# Substitutions in a minibinder against disease resistance protein L6-like

The starting design was a 66-residue helical minibinder, modelled with three helices against disease resistance protein L6-like from Telopea speciosissima.

Target sequence: MDKDDSLQLFSHHAFRRDQPPGDYLDLSEAMVKTTGGFPLALEVIGSSLYLKEKRVWEGMLKKLQKVSNNDVMERLKISYEALKDEEQQMFLDTACFFIGMDKDIVCHIWDGCGFFSQVGLHALCVRSLVTISEEGELDMHDLLRDLGRNIVRQENIDEPGMRTRIWSQEDVLDVLDTQTVGIEYA

Starting design: QPLSYMFQQAYNLLEILEKKDEEEAIEILRKLKKSSNPTFLEFLSEVVESDDDSEKIKEVLKIVKQ

The predicted pose of the binder on its target:
């Protein structure tokens, strides 16, 4: 995207306006620069800053400026890292399992885990990390899905059975063949 | 504990399915099969096989997995 289109897209998500307020213009231009004009990063980073005070904006900018210009996934990870613990779990669950599932069913699963599912899902949607389809189903951009799956993979690259979640058919077969019955529940 | 969280989620889904009639349970599980890789469905199957009280859901899983 060119600079003007990028700023407009960012502003829609950060302010729900076509242009930033004058006192946020310099910060907004700096944020857009850190995204490299990548639309998903503009949306996610913009949404994460909605209704946040300037101190939060400045802290986020410092984090983003430390990331290599070519590392879109590391930028998106900053938005994941800003989530509360149970929101992080709900993000990972969606990326691994629940894309296409009915929101109400998934929220009941999360309620059973002791999560405040409606609040957590709303937070994920406000940040543009998850969307709800017209049919009421969870959806997620492919890069965000890949981010969430990579976060889980990095828990233990070599041993899928030691991770919190397994989503690969090959890994499921390996774990089930190697004594999943012997894995203790916490 | 590895995977214990995932089994907890499978137990929670089983509780939901036990409250549904057979047609509703089939529809929910068909969406799960379509929407995700087979991992969560396989873990639900393991939970159900070890549960004496889940005969309806064992039958529903047979239908969905065909």
């Amino acid at each position: 995207m060119d600079k003007d289109d990028s700023l407009q897209l960012f502003s829609h998500h950060a302010f729900r306006r076509d242009q930033p307020p004058g006192d946020y213009l310099d910060l907004s231009e700096a944020m857009v620069k850190t995204t490299g004009g990548f639309p998903l990063a503009l949306e996610v980073i913009g949404s994460s800053l909605y209704l946040k005070e300037k101190r939060v904006w400045e802290g986020m900018l410092k984090k983003l400026q430390k990331v290599s210009n070519n590392d879109v996934m590391e930028r998106l990870k900053i938005s994941y890292e800003a989530l509360k613990d149970e929101e992080q779990q709900m993000f990972l669950d969606t990326a691994c399992f629940f894309i296409g599932m009915d929101k109400d069913i998934v929220c009941h699963i999360w309620d059973g885990c002791g999560f405040f599912s409606q609040v957590g899902l709303h937070a994920l949607c406000v940040r543009s990390l998850v969307t709800i389809s017209e049919e009421g189903e969870l959806d997620m951009h492919d890069l965000l899905r890949d981010l969430g799956r990579n976060i889980v993979r990095q828990e233990n690259i070599d041993e899928p059975g030691m991770r919190t979640r397994i989503w690969s058919q090959e890994d499921v077969l390996d774990v089930l063949d190697t004594q999943t019955v012997g894995i203790e529940y916490a | 504990q590895p995977l214990s969280y995932m089994f907890q989620q499978a137990y929670n889904l089983l509780e939901i399915l036990e409250k549904k009639d057979e047609e509703e349970a089939i529809e929910i599980l068909r969406k799960l099969k379509k929407s995700s890789n087979p991992t969560f469905l396989e873990f639900l199957s393991e939970v159900v096989e070890s549960d004496d009280d889940s005969e309806k859901i064992k039958e529903v899983l047979k239908i969905v997995k065909q």

Structures were computed, not measured, and so was each verdict on whether a substitution strengthened, weakened or maintained binding.

Helix 1 of the binder ran past target Asp93 and Ile109, with hydrogen bonds from Tyr5 and Gln9 to the aspartate. Helix 2 rested on target Met101 and Ile105. Helix 3 set Phe40 against target Phe97 and Phe98 and extended toward target Leu176.

Each trial was compared with the parent, the best design up to that point. Residues belong to the binder unless marked as the target's.

## Trial 1: p.Ile16Val, p.Ile28Gln, p.Ser35Asp, p.Phe40Glu

Predicted binding was much weaker, and the variant could not be placed reliably. Ile16 had lain against target His108 and Ile109, Ile28 against target Ile105, and Ser35 against target Gly100. Glu40 replaced the ring facing target Phe97 and Phe98. Burying a charge there would be costly, though every substitution may have contributed.

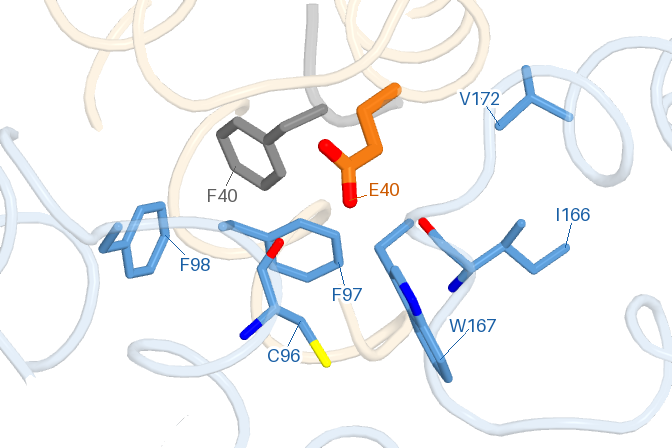
The p.Phe40Glu variant laid onto the earlier pose near target Phe97 and Phe98, with the old side chain gray, the new one orange and target residues blue. Only one of the repeated predictions is pictured each time, with dashes for its possible hydrogen bonds; the text follows the consensus of the predictions, so the two can differ.

## Trial 2: p.Gln9Val, p.Leu13Thr, p.Ile16Met, p.Phe40Arg

This set was computed to be strongly unfavorable, with no dependable binding mode. Valine could not keep Gln9's hydrogen bond to target Asp93, and threonine offered target Ile109 less nonpolar surface than Leu13 had. Arginine at position 40 probably suited the aromatic patch no better than glutamate.

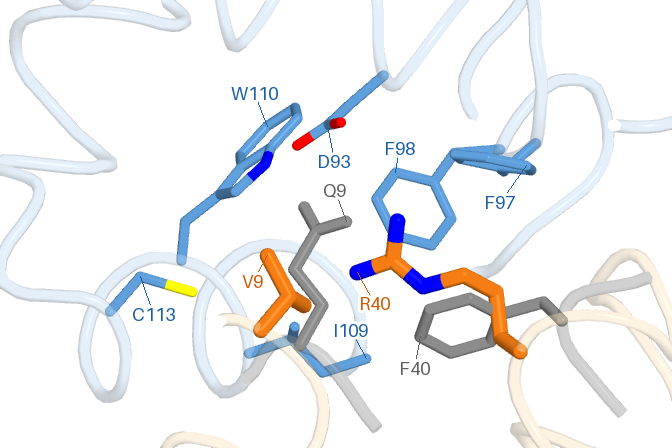
The p.Gln9Val and p.Phe40Arg substitutions, with target Asp93, Phe97, Phe98 and Ile109.

## Trial 3: p.Gln1Ser, p.Phe43Met

The pair was computed to be favorable and became the parent. Met43 in helix 3 settled against target Val172 and Leu176, where Phe43 had made no lasting contact, while position 1 stayed free. The added hydrophobic packing plausibly outweighed the loss of Leu3's backbone hydrogen bond to target Arg163 and Ile16's contact with target Ile109.

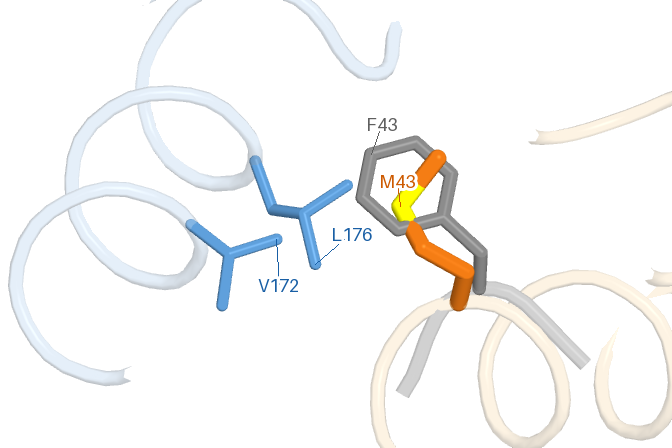
The p.Phe43Met substitution, with target Val172 and Leu176.

## Trial 4: p.Tyr5Thr, p.Ile16Gln, p.Phe40Glu

Predicted binding fell sharply, and no trustworthy complex emerged. Tyr5 had bonded to target Asp93 and lain against target Phe115 and Arg165, a reach that threonine lacks. Gln16 made the contact point for target His108 polar. A charge at position 40 again accompanied a large decline, though it was never tested alone.

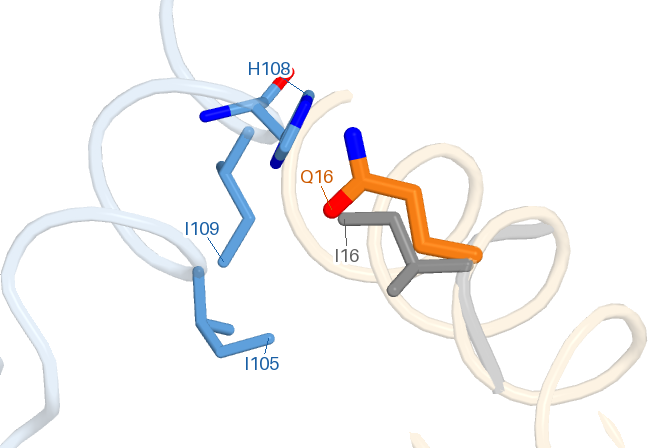
The p.Ile16Gln variant laid onto the earlier pose, with target Ile105, His108 and Ile109.

## Trial 5: p.Leu3Ala, p.Phe7His, p.Glu46Phe, p.Val47Ala

Together these were computed to be highly unfavorable. Ala3 gave up leucine's hold on target Ile166 and Val175, and His7 lost phenylalanine's contact with target Ile183. Phe46 kept target Leu176 and added Val181, while position 47 remained off the interface. Stripping hydrophobic bulk from early helix 1 likely cost more than helix 3 gained.

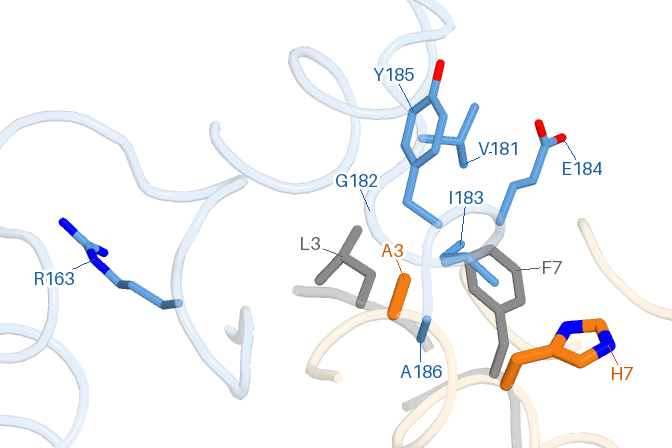
The p.Leu3Ala and p.Phe7His substitutions, with target Val181, Ile183 and Tyr185.

## Trial 6: p.Ile28Met, p.Lys31Ala

These helix 2 substitutions weakened predicted binding. Met28 still met target Ile105, but Ala31 could not form lysine's salt bridges to target Asp102 and Glu137. Leaving that acidic patch without a partner is the likelier cause.

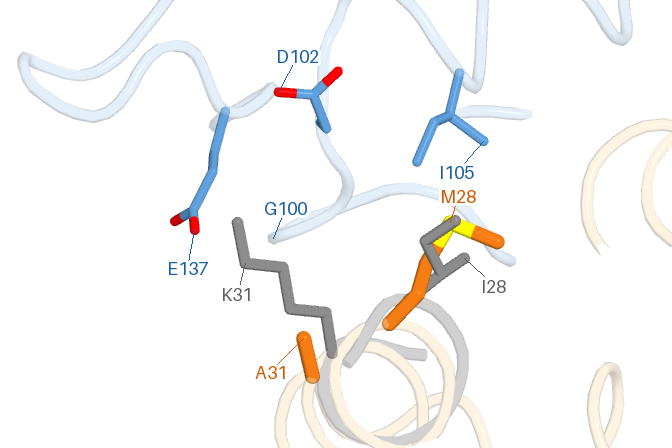
The p.Lys31Ala and p.Ile28Met substitutions, with target Asp102, Ile105 and Glu137.

## Trial 7: p.Gln8Tyr, p.Ile28Val, p.Met43Lys

Binding was predicted to be far weaker. Where Gln8 had only grazed the surface, Tyr8 bonded to the backbone of target Gly112 and touched Cys113. Val28 retained target Ile105. Lys43, however, left target Val172 and Leu176, suggesting that this nonpolar patch disfavors a charge. Leu3 also lost target Ile166.

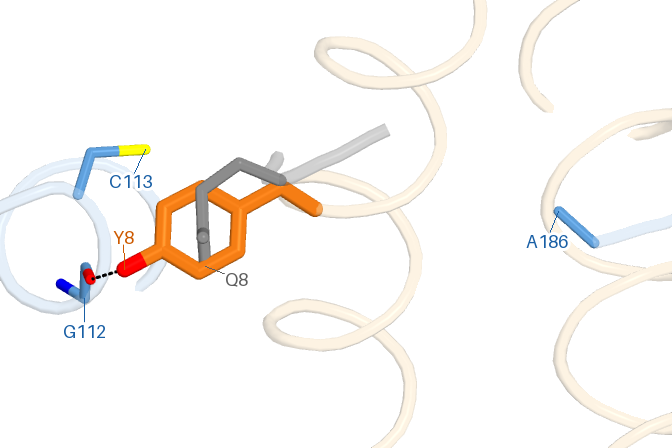
The p.Gln8Tyr substitution, with target Gly112 and Cys113.

## Trial 8: p.Met6Asp, p.Asn37Trp

The computed effect was severely unfavorable, leaving the binder's position uncertain. Met6 had nestled among target Phe97, Arg165 and Ile166, where a short, charged aspartate would pack poorly. Asn37, in the loop before helix 3, had bonded to the backbone of target Cys96, and tryptophan may have crowded that spot.

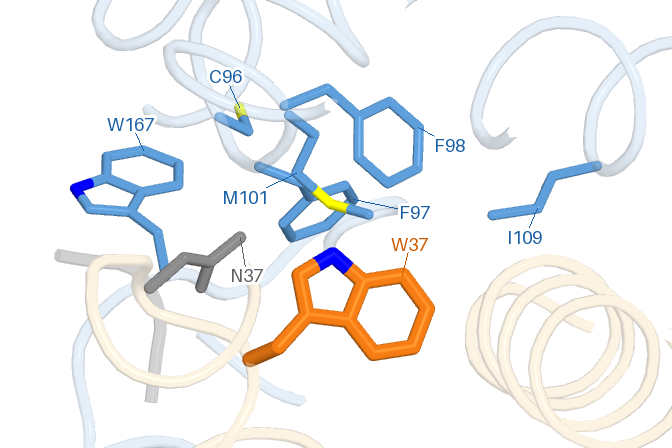
The p.Asn37Trp variant laid onto the earlier pose, with target Cys96, Phe97 and Trp167.

## Trial 9: p.Thr39Asp, p.Glu42Asp

With these aspartates in helix 3, predicted binding was weaker. Position 39 traded a hydrogen bond to the backbone of target Trp167 for one to that of Gln169, and stopped packing against the tryptophan. The shorter Asp42 lost glutamate's bond to target Gln169 and only skimmed Val172 and Leu173. Reduced nonpolar contact may explain the decline.

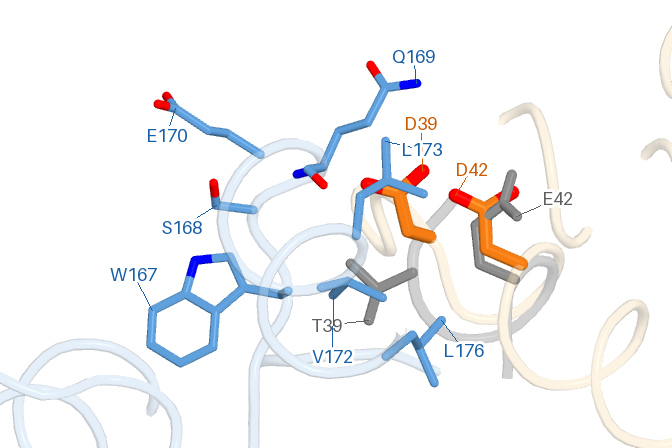
The p.Thr39Asp and p.Glu42Asp substitutions, with target Trp167, Gln169, Val172 and Leu173.

## Trial 10: p.Ser4Ala, p.Tyr5His, p.Glu46Tyr, p.Asp51Gln

Predicted binding was stronger, and all four were carried forward. His5 kept the hydrogen bond to target Asp93 and the contact with Phe115. Tyr46 replaced a charge with a ring beside target Leu176, perhaps a better match, and Gln9 gained target Phe98. Position 4 stayed marginal and position 51 made no contact. The contacts do not single out a cause.

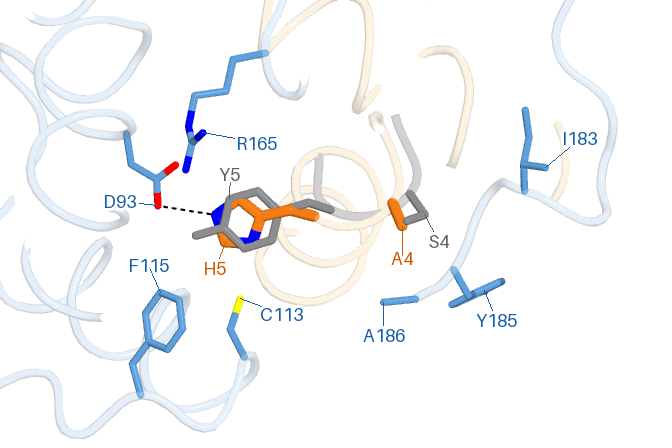
The p.Tyr5His and p.Ser4Ala substitutions, with target Asp93, Phe115 and Arg165.

## Trial 11: p.Pro2Leu, p.Leu3Val

This N-terminal pair was computed to be unfavorable. Leu2 touched target Met162 and Arg163 as proline had, but Val3 shifted from target Ile166 to Val175. Ser36 also lost a hydrogen bond to target Arg149. A shorter, beta-branched residue may fit the start of helix 1 less well.

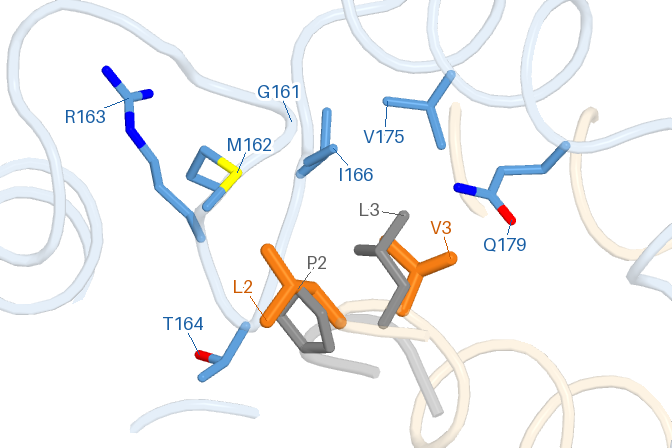
The p.Pro2Leu and p.Leu3Val substitutions, with target Met162, Arg163, Ile166 and Val175.

## Trial 12: p.Leu3Val, p.Ala4Lys, p.Ile28Leu, p.Tyr46Asp

The variant's predicted binding was weaker. Val3 held target Ile166 this time, Leu28 kept target Ile105, and Lys4 stayed peripheral. The clearest loss was at position 46, where aspartate only brushed target Leu176, which suggests that a longer side chain serves that site better.

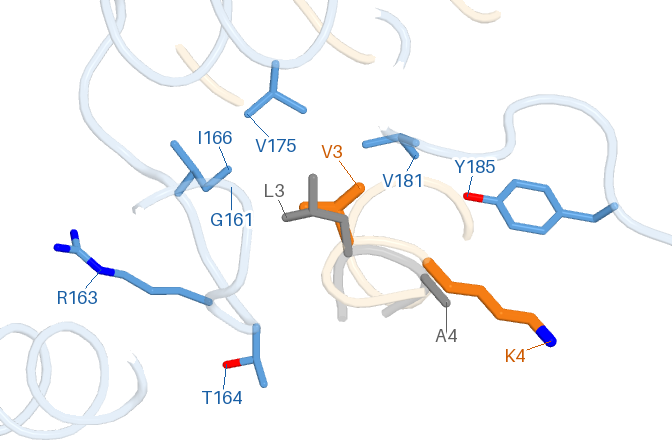
The p.Leu3Val and p.Ala4Lys substitutions, with target Ile166, Val175 and Tyr185.

## Trial 13: p.Ser1Ala, p.Phe7Val, p.Glu42Arg

These substitutions were computed to be unfavorable. Arg42 exchanged a hydrogen bond with target Gln169 for a salt bridge with Asp177. Val7 reached target Ile183 but lost the ring's contacts with Leu176 and Glu184, and position 1 remained free. An exposed ion pair may have been too little to repay the lost packing.

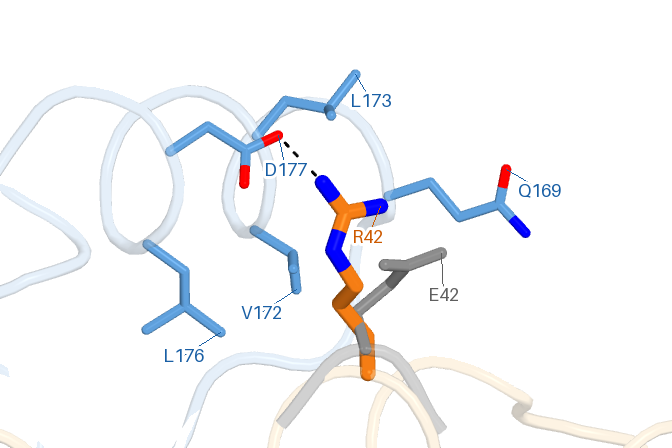
The p.Glu42Arg substitution, with target Gln169, Leu173 and Asp177.

## Trial 14: p.Ser36Tyr, p.Met43Phe

Predicted binding was essentially unchanged, and the parent was kept. Tyr36 dropped serine's hydrogen bond to target Arg149. Phe43 now covered target Val172 and Leu176 just as methionine had, so in this background either hydrophobic side chain seemed able to serve.

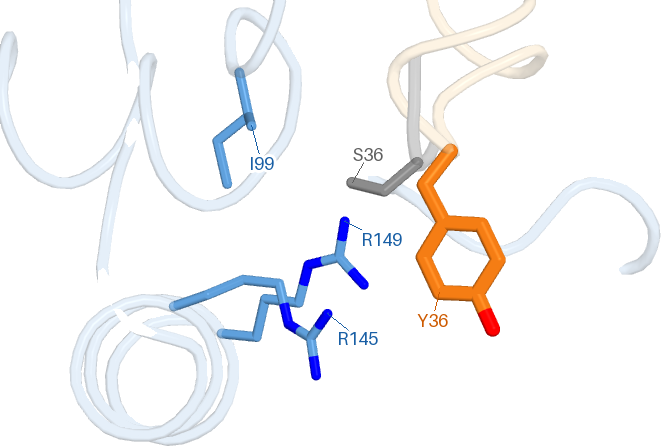
The p.Ser36Tyr substitution, with target Ile99, Arg145 and Arg149.

## Trial 15: p.Gln9Leu, p.Ser35Gly, p.Asn37Glu

This combination was computed to be favorable and became the parent. Leu9 gave up the hydrogen bond to target Asp93 but packed against Asp93, Phe97, Phe98 and Ile109. Gly35 stayed marginal, and Glu37 lost the bond to the backbone of target Cys96. Nearby, Ser36 gained target Phe97 and Pro38 gained target Gln169. Filling a largely hydrophobic site at position 9 is a plausible explanation, though the loop changed too.

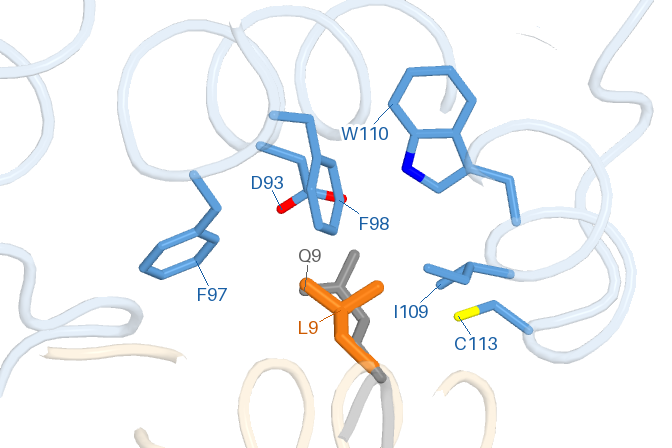
The p.Gln9Leu substitution, with target Asp93, Phe97, Phe98 and Ile109.

## Trial 16: p.Leu3Arg, p.Asn12Tyr, p.Met43His

Binding was predicted to weaken. Arg3 bonded to the backbone of target Gly161, and Tyr12 moved position 12's hydrogen bond from the backbone of target Ile109 to that of Gly112. His43 left target Leu176, and Met6 lost target Ile166. The new polar contacts apparently did not offset these hydrophobic losses.

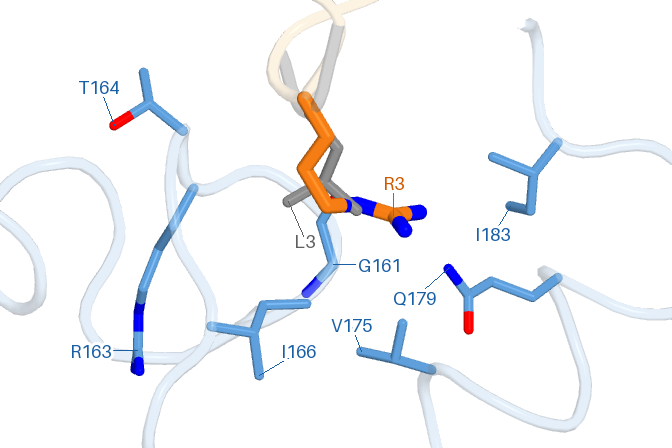
The p.Leu3Arg substitution, with target Gly161, Thr164, Ile166 and Val175.

## Trial 17: p.Asn12Gly, p.Leu13Phe, p.Tyr46Met

A large drop in predicted binding followed. Gly12 lost asparagine's bond to the backbone of target Ile109 and may have loosened helix 1. Phe13 spread onto target Phe98, Met101 and Ile105, possibly wedging the partners apart, since Thr39 lost its bond to the backbone of target Ile166. Met46 kept target Leu176 but not Val181.

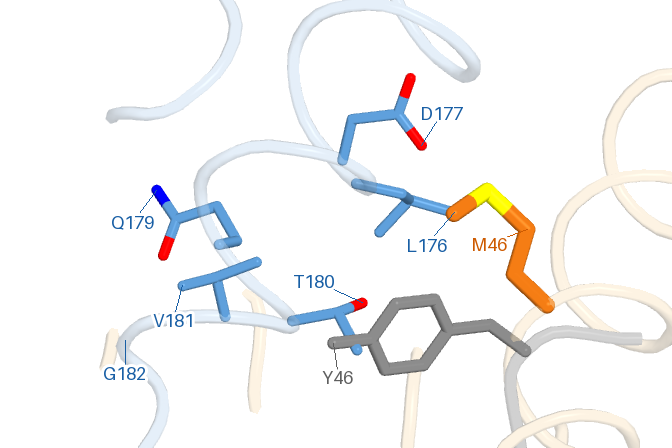
The p.Tyr46Met substitution, with target Leu176 and Val181.

## Trial 18: p.Gln8Phe, p.Leu9Ile, p.Ile28Leu

The set was computed to be markedly unfavorable. Phe8 reached target Ala186, Leu28 kept target Ile105, and Ile9 retained its hydrophobic partners but left target Asp93. Asn12 and Thr39 lost their hydrogen bonds to the target's backbone. Beta-branching at position 9 may have shifted the fit, although the contacts only partly explain so large a decline.

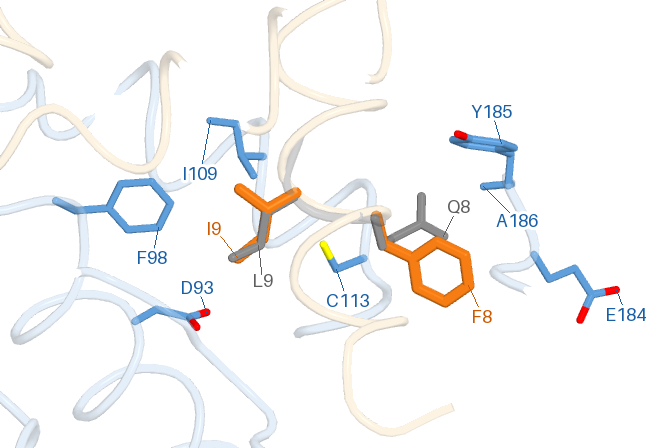
The p.Leu9Ile and p.Gln8Phe substitutions, with target Asp93, Phe98, Ile109 and Ala186.

## The final design

The best design came from trial 15 and combined the substitutions of trials 3, 10 and 15. Its interface was modelled with confidence, and its predicted binding was far stronger than the starting design's.

Final sequence: SPLAHMFQLAYNLLEILEKKDEEEAIEILRKLKKGSEPTFLEMLSYVVESQDDSEKIKEVLKIVKQ

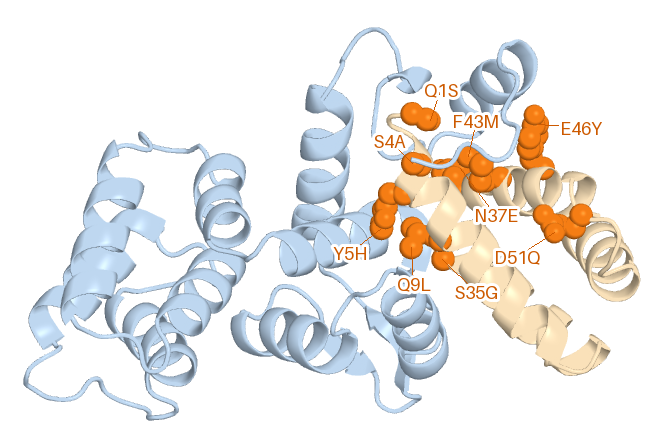
The final complex, with the target pale blue, the binder pale orange and side chains that differ from the start as orange spheres.

## What this target wants from a binder

Because substitutions came in groups, each preference is an inference. The predictions favored a hydrophobic center of Met6, Leu9 and Phe40 around target Phe97 and Phe98, with Leu13 and Ile16 on target Ile109. At the flanks they favored leucine at position 3 against target Ile166, a ring at position 7, and methionine or phenylalanine at position 43 with tyrosine at 46 over target Leu176.

The favored polar contacts were His5 with target Asp93, Asn12 and Thr39 with the target's backbone, and Lys31 with target Asp102 and Glu137.

The predictions argued against charges at positions 6, 40 and 43, smaller side chains at 3 and 7, beta-branching at 9 and glycine at 12. Variants that gained a hydrogen bond or salt bridge while giving up hydrophobic packing were generally predicted to bind more weakly.